Designing a minibinder against a Novosphingobium aspartic protease

An exposed protein strand poses a chemical problem. Its backbone already forms hydrogen bonds with water, so a binder gains little by replacing them unless it also buries nonpolar surface and accommodates nearby charges. Our target, a TIGR02281 family clan AA aspartic protease from Novosphingobium, or possibly one domain of it, presents such a strand among leucines, a tryptophan and several aspartates.

Target sequence: MIERDRPRLARGLRQTGYLGMLAAGLLLVGQLAYTAERSDAALELHRRPALSVSGGETIVPMASDGHFWVTAEVNGRELDFLIDTGATFTGIGRDAAEKLGIQPDPQQAPLELETANGVITATMGKIEALRFGNIEVRGLPVAVPQDTADDTQVIGMNLLSQLASWRVEGEKLVLVPKR

Starting minibinder, 94 residues: SKEEIFRRYLERFRRAKSYREMQRVFEDARRELSPEDYRELARRLVREFARIVKRRMDPSFRSSIFETILGGRKTLVLQSINDDYYLTFTLVIN

In silico complex, binder last:
């Protein structure tokens, strides 16, 4: 019983201090802290804000859940991605990878990869082209989780590091492509 | 049997008319089942919730369900998204 009484929720959510997980963690901290005082479950429904392109920058407004979301065109198909600076690699769920024709090397040993949502076991594939706003990335390595229940799409540091810059200004994520 | 018990919870969940009624199904199941059986049922209930979101709100929702550790607690997460909205449901399943 005592352990349910706010057992340093901030501590667990401090480990989500990476930028993408931090934004998710801040909204989730608010919900989890509120929920921990009331129940084990929390539900949020939010309207998605649209990204914009201005002055050579892609600007992603923070969603009401504290996350930054983009809809990107991947190999000719639209997928929704959580932007997660706590993820080393961009990730695509196994079902989505199959539908996109992304085939991880079957002889590649699975890797344990750290993400903002924990450690996953995955194999690497490749996205030919990923586009959103004024950003285009080609030949992007992508982690495909072995667990079929994990079908969240995540943009990780291997994409963000290819940009000229990225930064959070208030409730906006500002992404600047290289040339 | 375990399968019959799960089916009763799932039917109750499908008939729920409000989020509060859905919460009661989770609450009752947590109280009445072993932790391992509760986690298994919770995964099925959340999958049904994703279907309910598509059926009762908008069929354009695309859903992701995953487990993670938040604040030292095993947590099941549903994220449903479409062009206009996103929905996040989190459930502690320790």
């Amino acid at each position: 019983m005592i352990e349910r009484d706010r057992p340093r929720l901030a501590r667990g959510l401090r480990q989500t201090g990476y930028l993408g997980m931090l934004a998710a963690g801040l909204l989730l901290v608010g919900q989890l802290a509120y929920t921990a005082e009331r129940s084990d479950a929390a539900l949020e429904l939010h309207r998605r804000p649209a990204l914009s392109v201005s002055g050579g920058e892609t600007i992603v407004p923070m969603a009401s859940d504290g996350h930054f979301w983009v809809t990107a065109e991947v190999n000719g198909r639209e997928l929704d991605f959580l932007i997660d600076t706590g993820a080393t690699f961009t990730g695509i769920g196994r079902d989505a990878a199959e539908k996109l024709g992304i085939q991880p090397d079957p002889q590649q040993a699975p890797l344990e990869l750290e993400t903002a949502n924990g450690v996953i076991t995955a194999t690497m594939g490749k996205i030919e082209a990923l586009r959103f706003g004024n950003i285009e990335v080609r030949g992007l390595p992508v982690a495909v989780p072995q667990d079929t229940a994990d079908d969240t799409q995540v943009i990780g540091m291997n994409l963000l590091s290819q940009l000229a810059s990225w930064r959070v200004e208030g409730e906006k994520l500002v992404l600047v492509p290289k040339r | 049997s375990k399968e019959e018990i799960f089916r009763r919870y799932l039917e109750r969940f499908r008939r729920a008319k409000s989020y509060r009624e859905m919460q009661r199904v989770f609450e009752d199941a947590r109280r009445e089942l072993s932790p391992e059986d509760y986690r298994e049922l919770a995964r099925r209930l959340v999958r049904e919730f994703a279907r309910i979101v598509k059926r009762r709100m908008d069929p354009s929702f695309r859903s992701s369900i995953f487990e993670t550790i938040l604040g030292g607690r095993k947590t099941l997460v549903l994220q449903s998204i479409n062009d206009d909205y996103y929905l996040t449901f989190t459930l502690v399943i320790n």

All structures and outcomes here are model predictions, and experiments might show different effects.

The binder's third strand pairs with the target backbone from D40 to R48, while its helices reach target L43 and L45. Target residues are always labelled as such, and all others belong to the binder. Each candidate is built on the working design, the best so far, and compared with it.

We begin with Q23E+T68F+F89Q. Q23, in the second helix, grazes target S39, T68 in the first strand has no lasting contact, and F89 in the third rests on target A41 and L43. The candidate scores below the starting design. The model cannot place it reliably, so its contacts are unknown. A polar amide probably suits that nonpolar patch poorly, though the other changes may contribute.

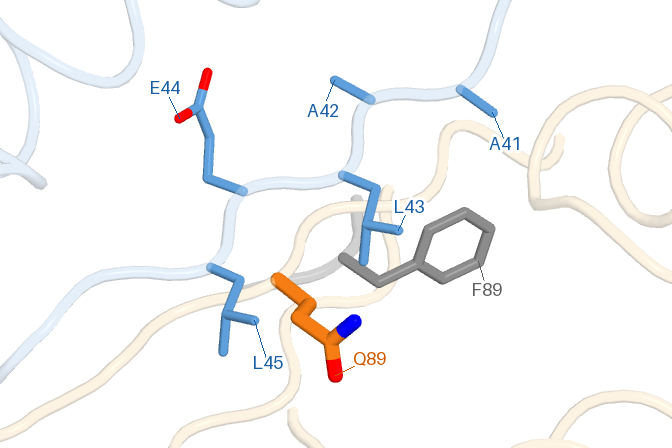
F89Q near target A41, L43 and L45, with the old side chain gray, the new one orange and target residues blue. Only one of the repeated predictions is pictured each time, with dashes for its possible hydrogen bonds; some don't hold up in repeat predictions, and the text doesn't count them.

In S64T+L91Y, the first-strand serine only brushes target T152, and the third-strand leucine lies against target A41. Predicted binding is weaker, with no dependable pose. Tyrosine may be too bulky here, but its effect cannot be separated from threonine's.

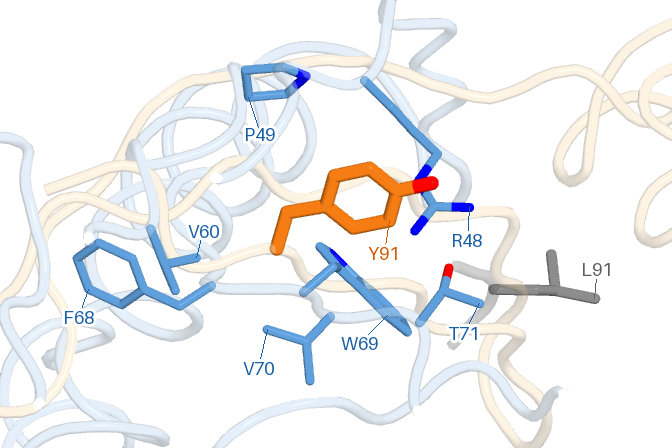
L91Y in an overlay of the two designs, with target R48, F68 and W69 among the residues drawn.

L70Y+L87V replaces a first-strand leucine touching target L32 and a third-strand leucine touching target L43. This pair scores below the working design, and its placement is uncertain. Valine has less reach and tyrosine adds bulk and a hydroxyl, so either could spoil a fit between leucines.

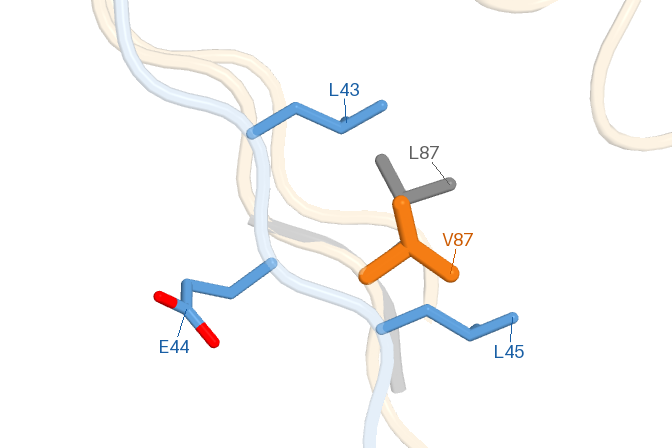
L87V beside target L43, E44 and L45.

Y19R+Y85L removes two aromatic rings. Y19, in the second helix, meets target L43, and Y85, in the third strand, covers target L45 and R47. The result is predicted to bind more weakly and has no trustworthy arrangement. A charge beside target L43 may be costly, as may the smaller covering surface at 85.

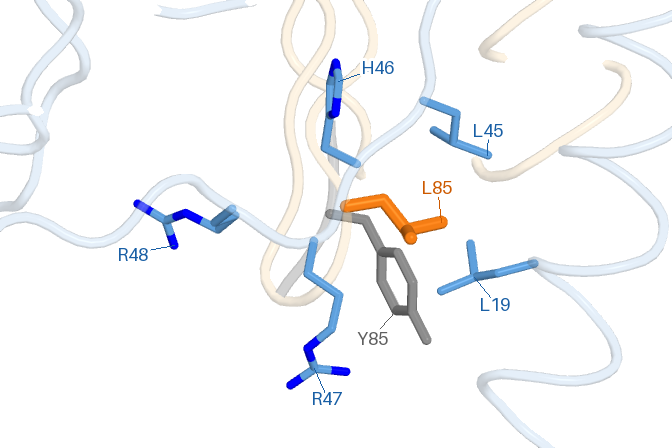
Y85L with target L45, H46, R47 and R48.

Next is M57F+F89M, affecting the third helix's contact with target L45 and the ring over target A41 and L43. It scores below the working design, without a clear binding mode. Both replacements are nonpolar, which suggests that shape matters as well as hydrophobicity at one or both positions.

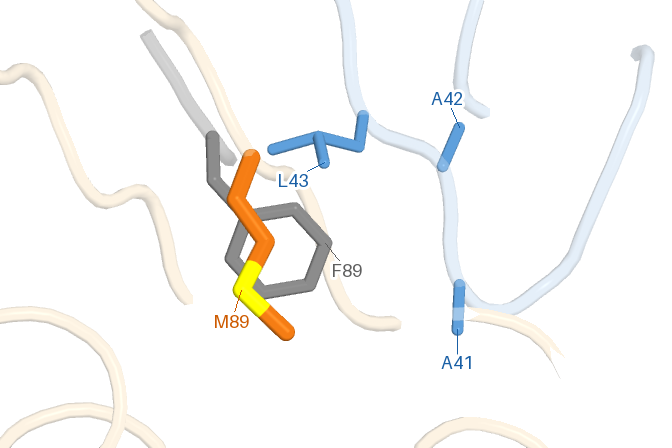
F89M near target A41, A42 and L43.

R30I+V92G alters two partners of target D40. R30 forms a salt bridge from the second helix, while V92 pairs with its backbone and packs against it. Binding is predicted to weaken, and the model settles on no pose. Isoleucine cannot form the bridge and glycine may loosen the strand end, but neither is tested alone. The starting design remains the working design.

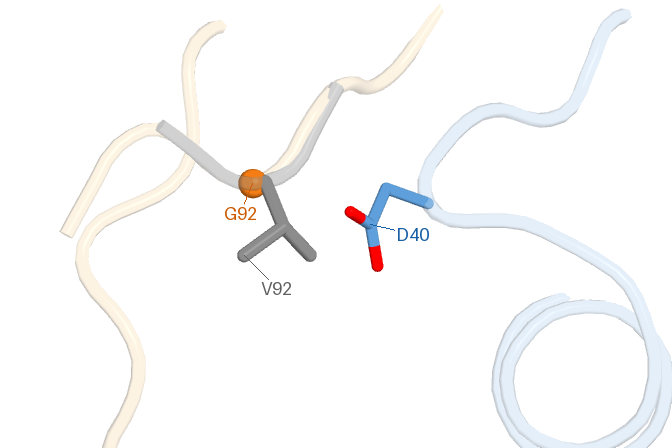
V92G beside target D40.

Consider T68Q+D84E+Y86I. T68 has no regular partner, and loop residue D84 pairs with the backbone of target R48. Y86, in the third strand, pairs with target H46, packs against target H46, R48 and A63 through D65, and hydrogen-bonds to the backbone of target S64 and D65. The candidate scores far above the starting design and becomes the working design.

The binder shifts, keeping the backbone pairing at 84 and 86. I86 now lies on target R48 and W69, Q68 reaches target N117, and F66 gains target T152, while M57 leaves target L45. Compact, strand-favoring isoleucine may let the binder seat better, although the three changes share the credit. A residue with many contacts, like Y86, can still be replaceable.

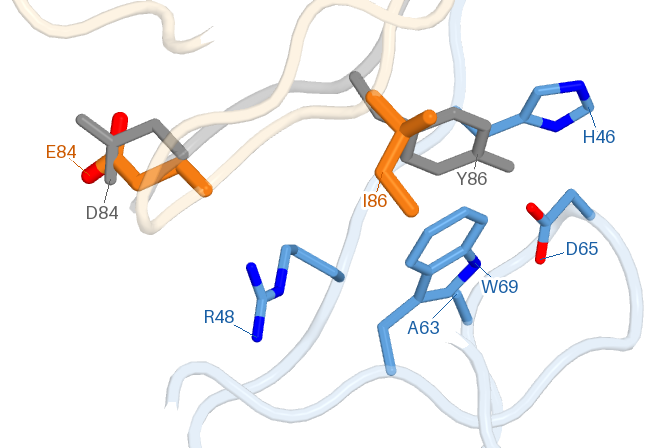
Y86I and D84E with target H46, R48, A63, D65 and W69, the two designs superimposed.

Y19F+S64Q+Q79K starts from this pose. Y19 touches target L28, L32 and L43, S64 sits against target D151 and hydrogen-bonds to its backbone, and second-strand Q79 rests on target W69. The combination is predicted to bind much more weakly. With no reliable pose, we cannot tell whether the lost hydroxyl, the longer side chain or the added charge is responsible.

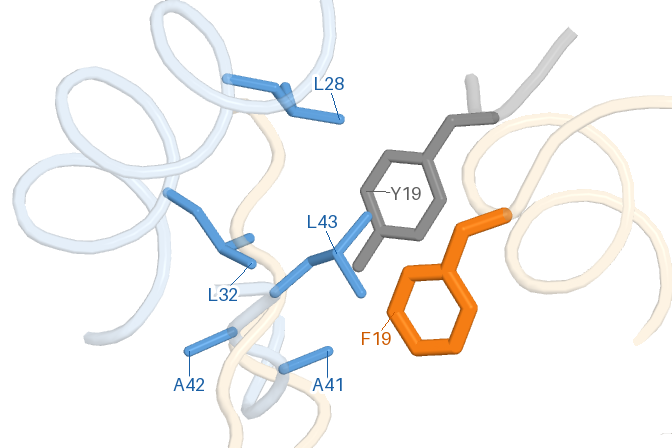
Y19F with target L28, L32 and L43.

In R55Y+F66L, the third-helix arginine has no consistent target contact, and the first-strand phenylalanine leans on target T152. The pair scores far below the working design and cannot be placed with confidence. Leucine may cover the threonine less well, or losing R55 may disturb the binder's own fold.

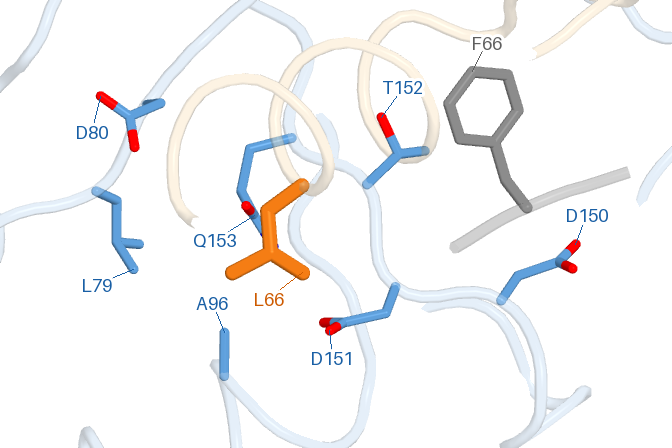
F66L near target D80, D151, T152 and Q153.

S64Q+Q68E changes the first-strand residues that contact target D151 and N117, respectively. It is predicted to bind more tightly, and both changes carry forward. Q64 hydrogen-bonds to the backbone of target D80 and to target T152 and Q153, also packing on T152. E68 only skims target N117, and a salt bridge from R73 to target D40 disappears. Glutamine's reach to several polar partners is a plausible source of the gain, though it is not isolated.

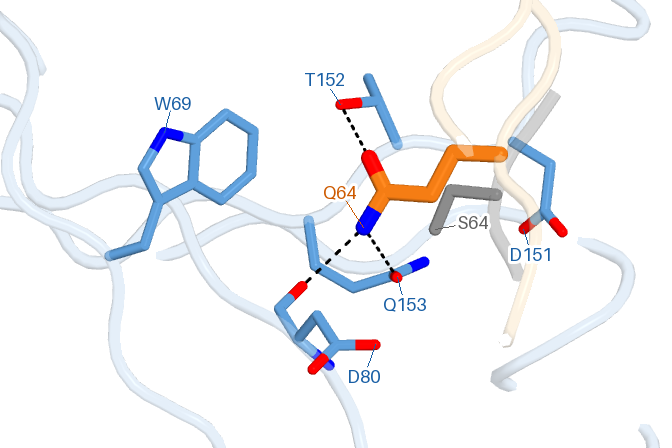
S64Q among target D80, D151, T152 and Q153.

R30K+R62K+L91K introduces lysines. R30 bridges to target D40, first-strand R62 bridges to target E78 and D80 while lying near the like-charged target R48, and L91 lightly touches target D40 and A41. Predicted binding is far weaker, and no convincing pose emerges. Lysine keeps arginine's charge but lacks its broad hydrogen-bonding group, and at 91 it puts charge in a nonpolar position. Either could matter.

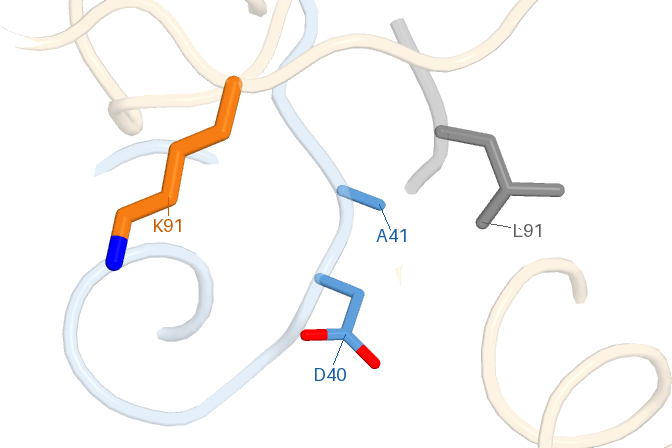
L91K beside target D40 and A41.

R30D+Q79K reverses the charge that pairs with target D40 and replaces the glutamine on target W69. This candidate scores above the working design and takes its place. K79 keeps the tryptophan contact and adds a salt bridge to target D65, a good use of lysine's hydrocarbon stem and charged tip. D30 sits near the like-charged target D40, but R73 regains its bridge there and may compensate. We cannot say that D30 itself helps.

Both S64Q and Q79K have now appeared in improvements, which casts suspicion on Y19F in the earlier combination.

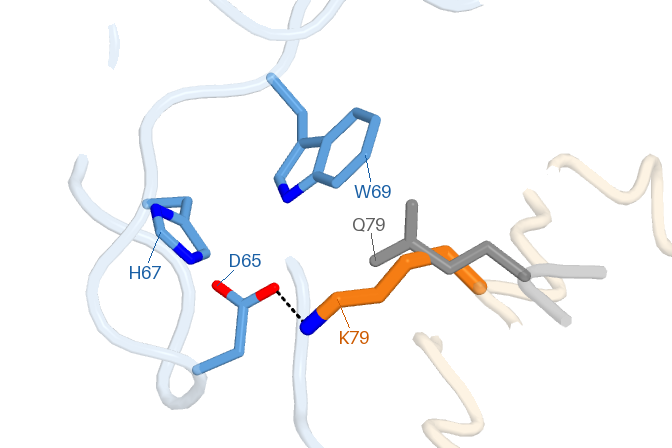
Q79K with target D65, H67 and W69.

Y19H+F89L changes the ring touching target L32 and L43 and the ring touching target A41 and L43. The candidate scores far below the working design, its position unresolved. Both replacements are smaller and may leave target L43 less well covered. Size alone would not explain the Y19F candidate, so the tyrosine hydroxyl may matter too.

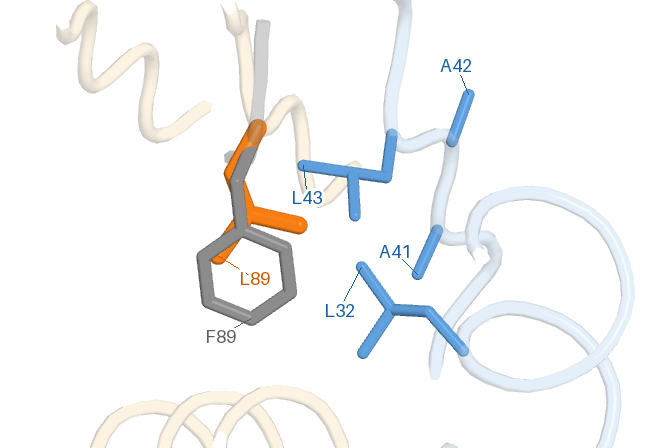
F89L with target L32, A41, A42 and L43.

Now take M57L+Q64R+K79Q. M57 makes only glancing contact with target Y18 and L22. Q64 hydrogen-bonds to the backbone of target D80 and Q153 and packs on target T152, while K79 engages target D65 and W69. The model predicts much weaker binding and offers no firm pose. Glutamine at 79 gives up the salt bridge, and arginine may not fit the hydrogen-bond geometry at 64. An effect of M57L remains possible.

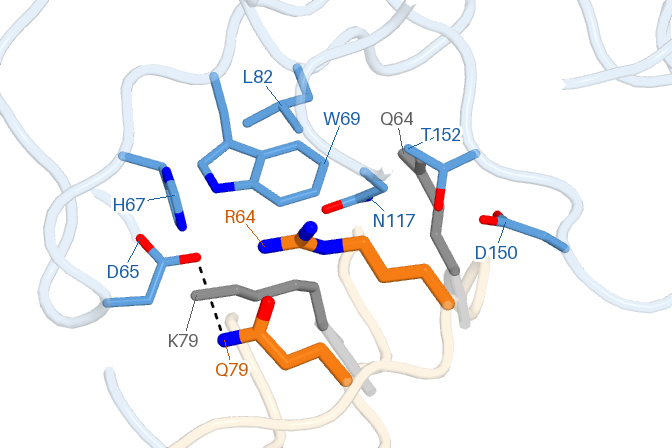
Q64R and K79Q with target D65, W69, D150 and T152.

Q23E+S63L concerns two peripheral residues: Q23 brushes target A36 and S39, and first-strand S63 brushes target D151. The candidate scores far below the working design. The binder moves, leaving E23 just touching target T35 and L63 without a stable partner. Y19 and F49 both lose target L43, and D30 leaves the vicinity of target D40. The lost packing probably accounts for the decline, though the contacts do not explain the movement.

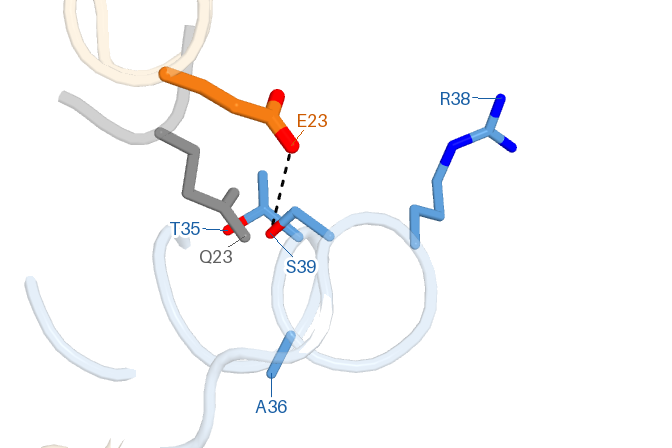
Q23E near target T35, A36, R38 and S39.

In E68L+N82D, the glutamate has only a slight contact with target N117, and loop residue N82 makes a backbone hydrogen bond with target R48. This pair is predicted to bind far more weakly, with no credible pose. Aspartate might reshape the loop, or leucine might suit the polar surroundings of 68 poorly, but the cause remains open.

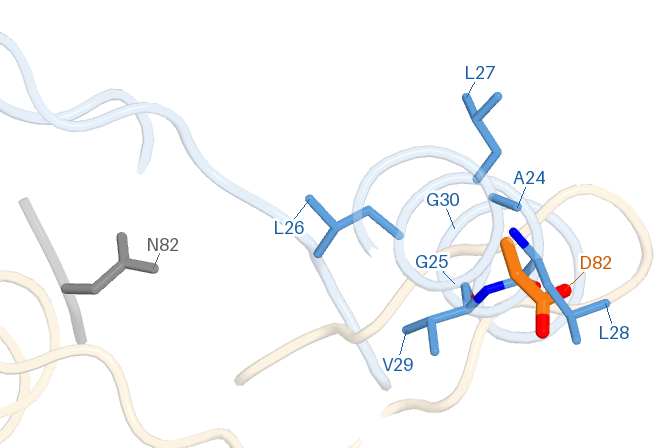
N82D in an overlay of the two designs, with target A24 through G30 drawn.

The best design overall is therefore the one reached with R30D+Q79K. Relative to the start it carries R30D+S64Q+T68E+Q79K+D84E+Y86I, scores far higher and has a confidently modelled interface.

Final sequence: SKEEIFRRYLERFRRAKSYREMQRVFEDADRELSPEDYRELARRLVREFARIVKRRMDPSFRSQIFEEILGGRKTLVLKSINDEYILTFTLVIN

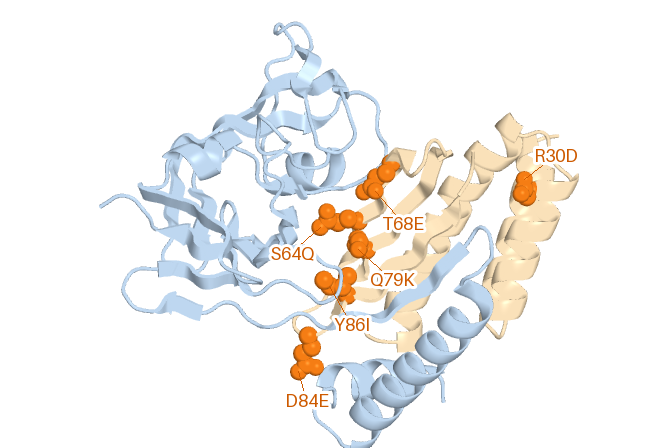
The final complex, with the target pale blue, the binder pale orange and side chains that differ from the start as orange spheres.

Since changes always come in groups, advice on single positions is an inference. The predictions favor a strand that pairs with target D40 through R48 using binder positions 84, 86, 88, 90 and 92. They favor nonpolar cover for target L43 from Y19, F49, L87 and F89, supported by Y85 on target L45 and L91 on target A41. Around target W69, they favor compact isoleucines at 81 and 86 and an aromatic ring at 66.

At the polar rim, the predictions favor side chains long enough to reach a partner: glutamine at 64 for the target backbone, lysine at 79 for target D65, and arginines at 62 and 73 for target D80 and D40. Position 30 need not be positive when R73 supplies that bridge. Avoid shrinking or adding polarity to the side chains around target L43, putting glycine at the end of the paired strand, or assuming that a conservative or peripheral change is harmless.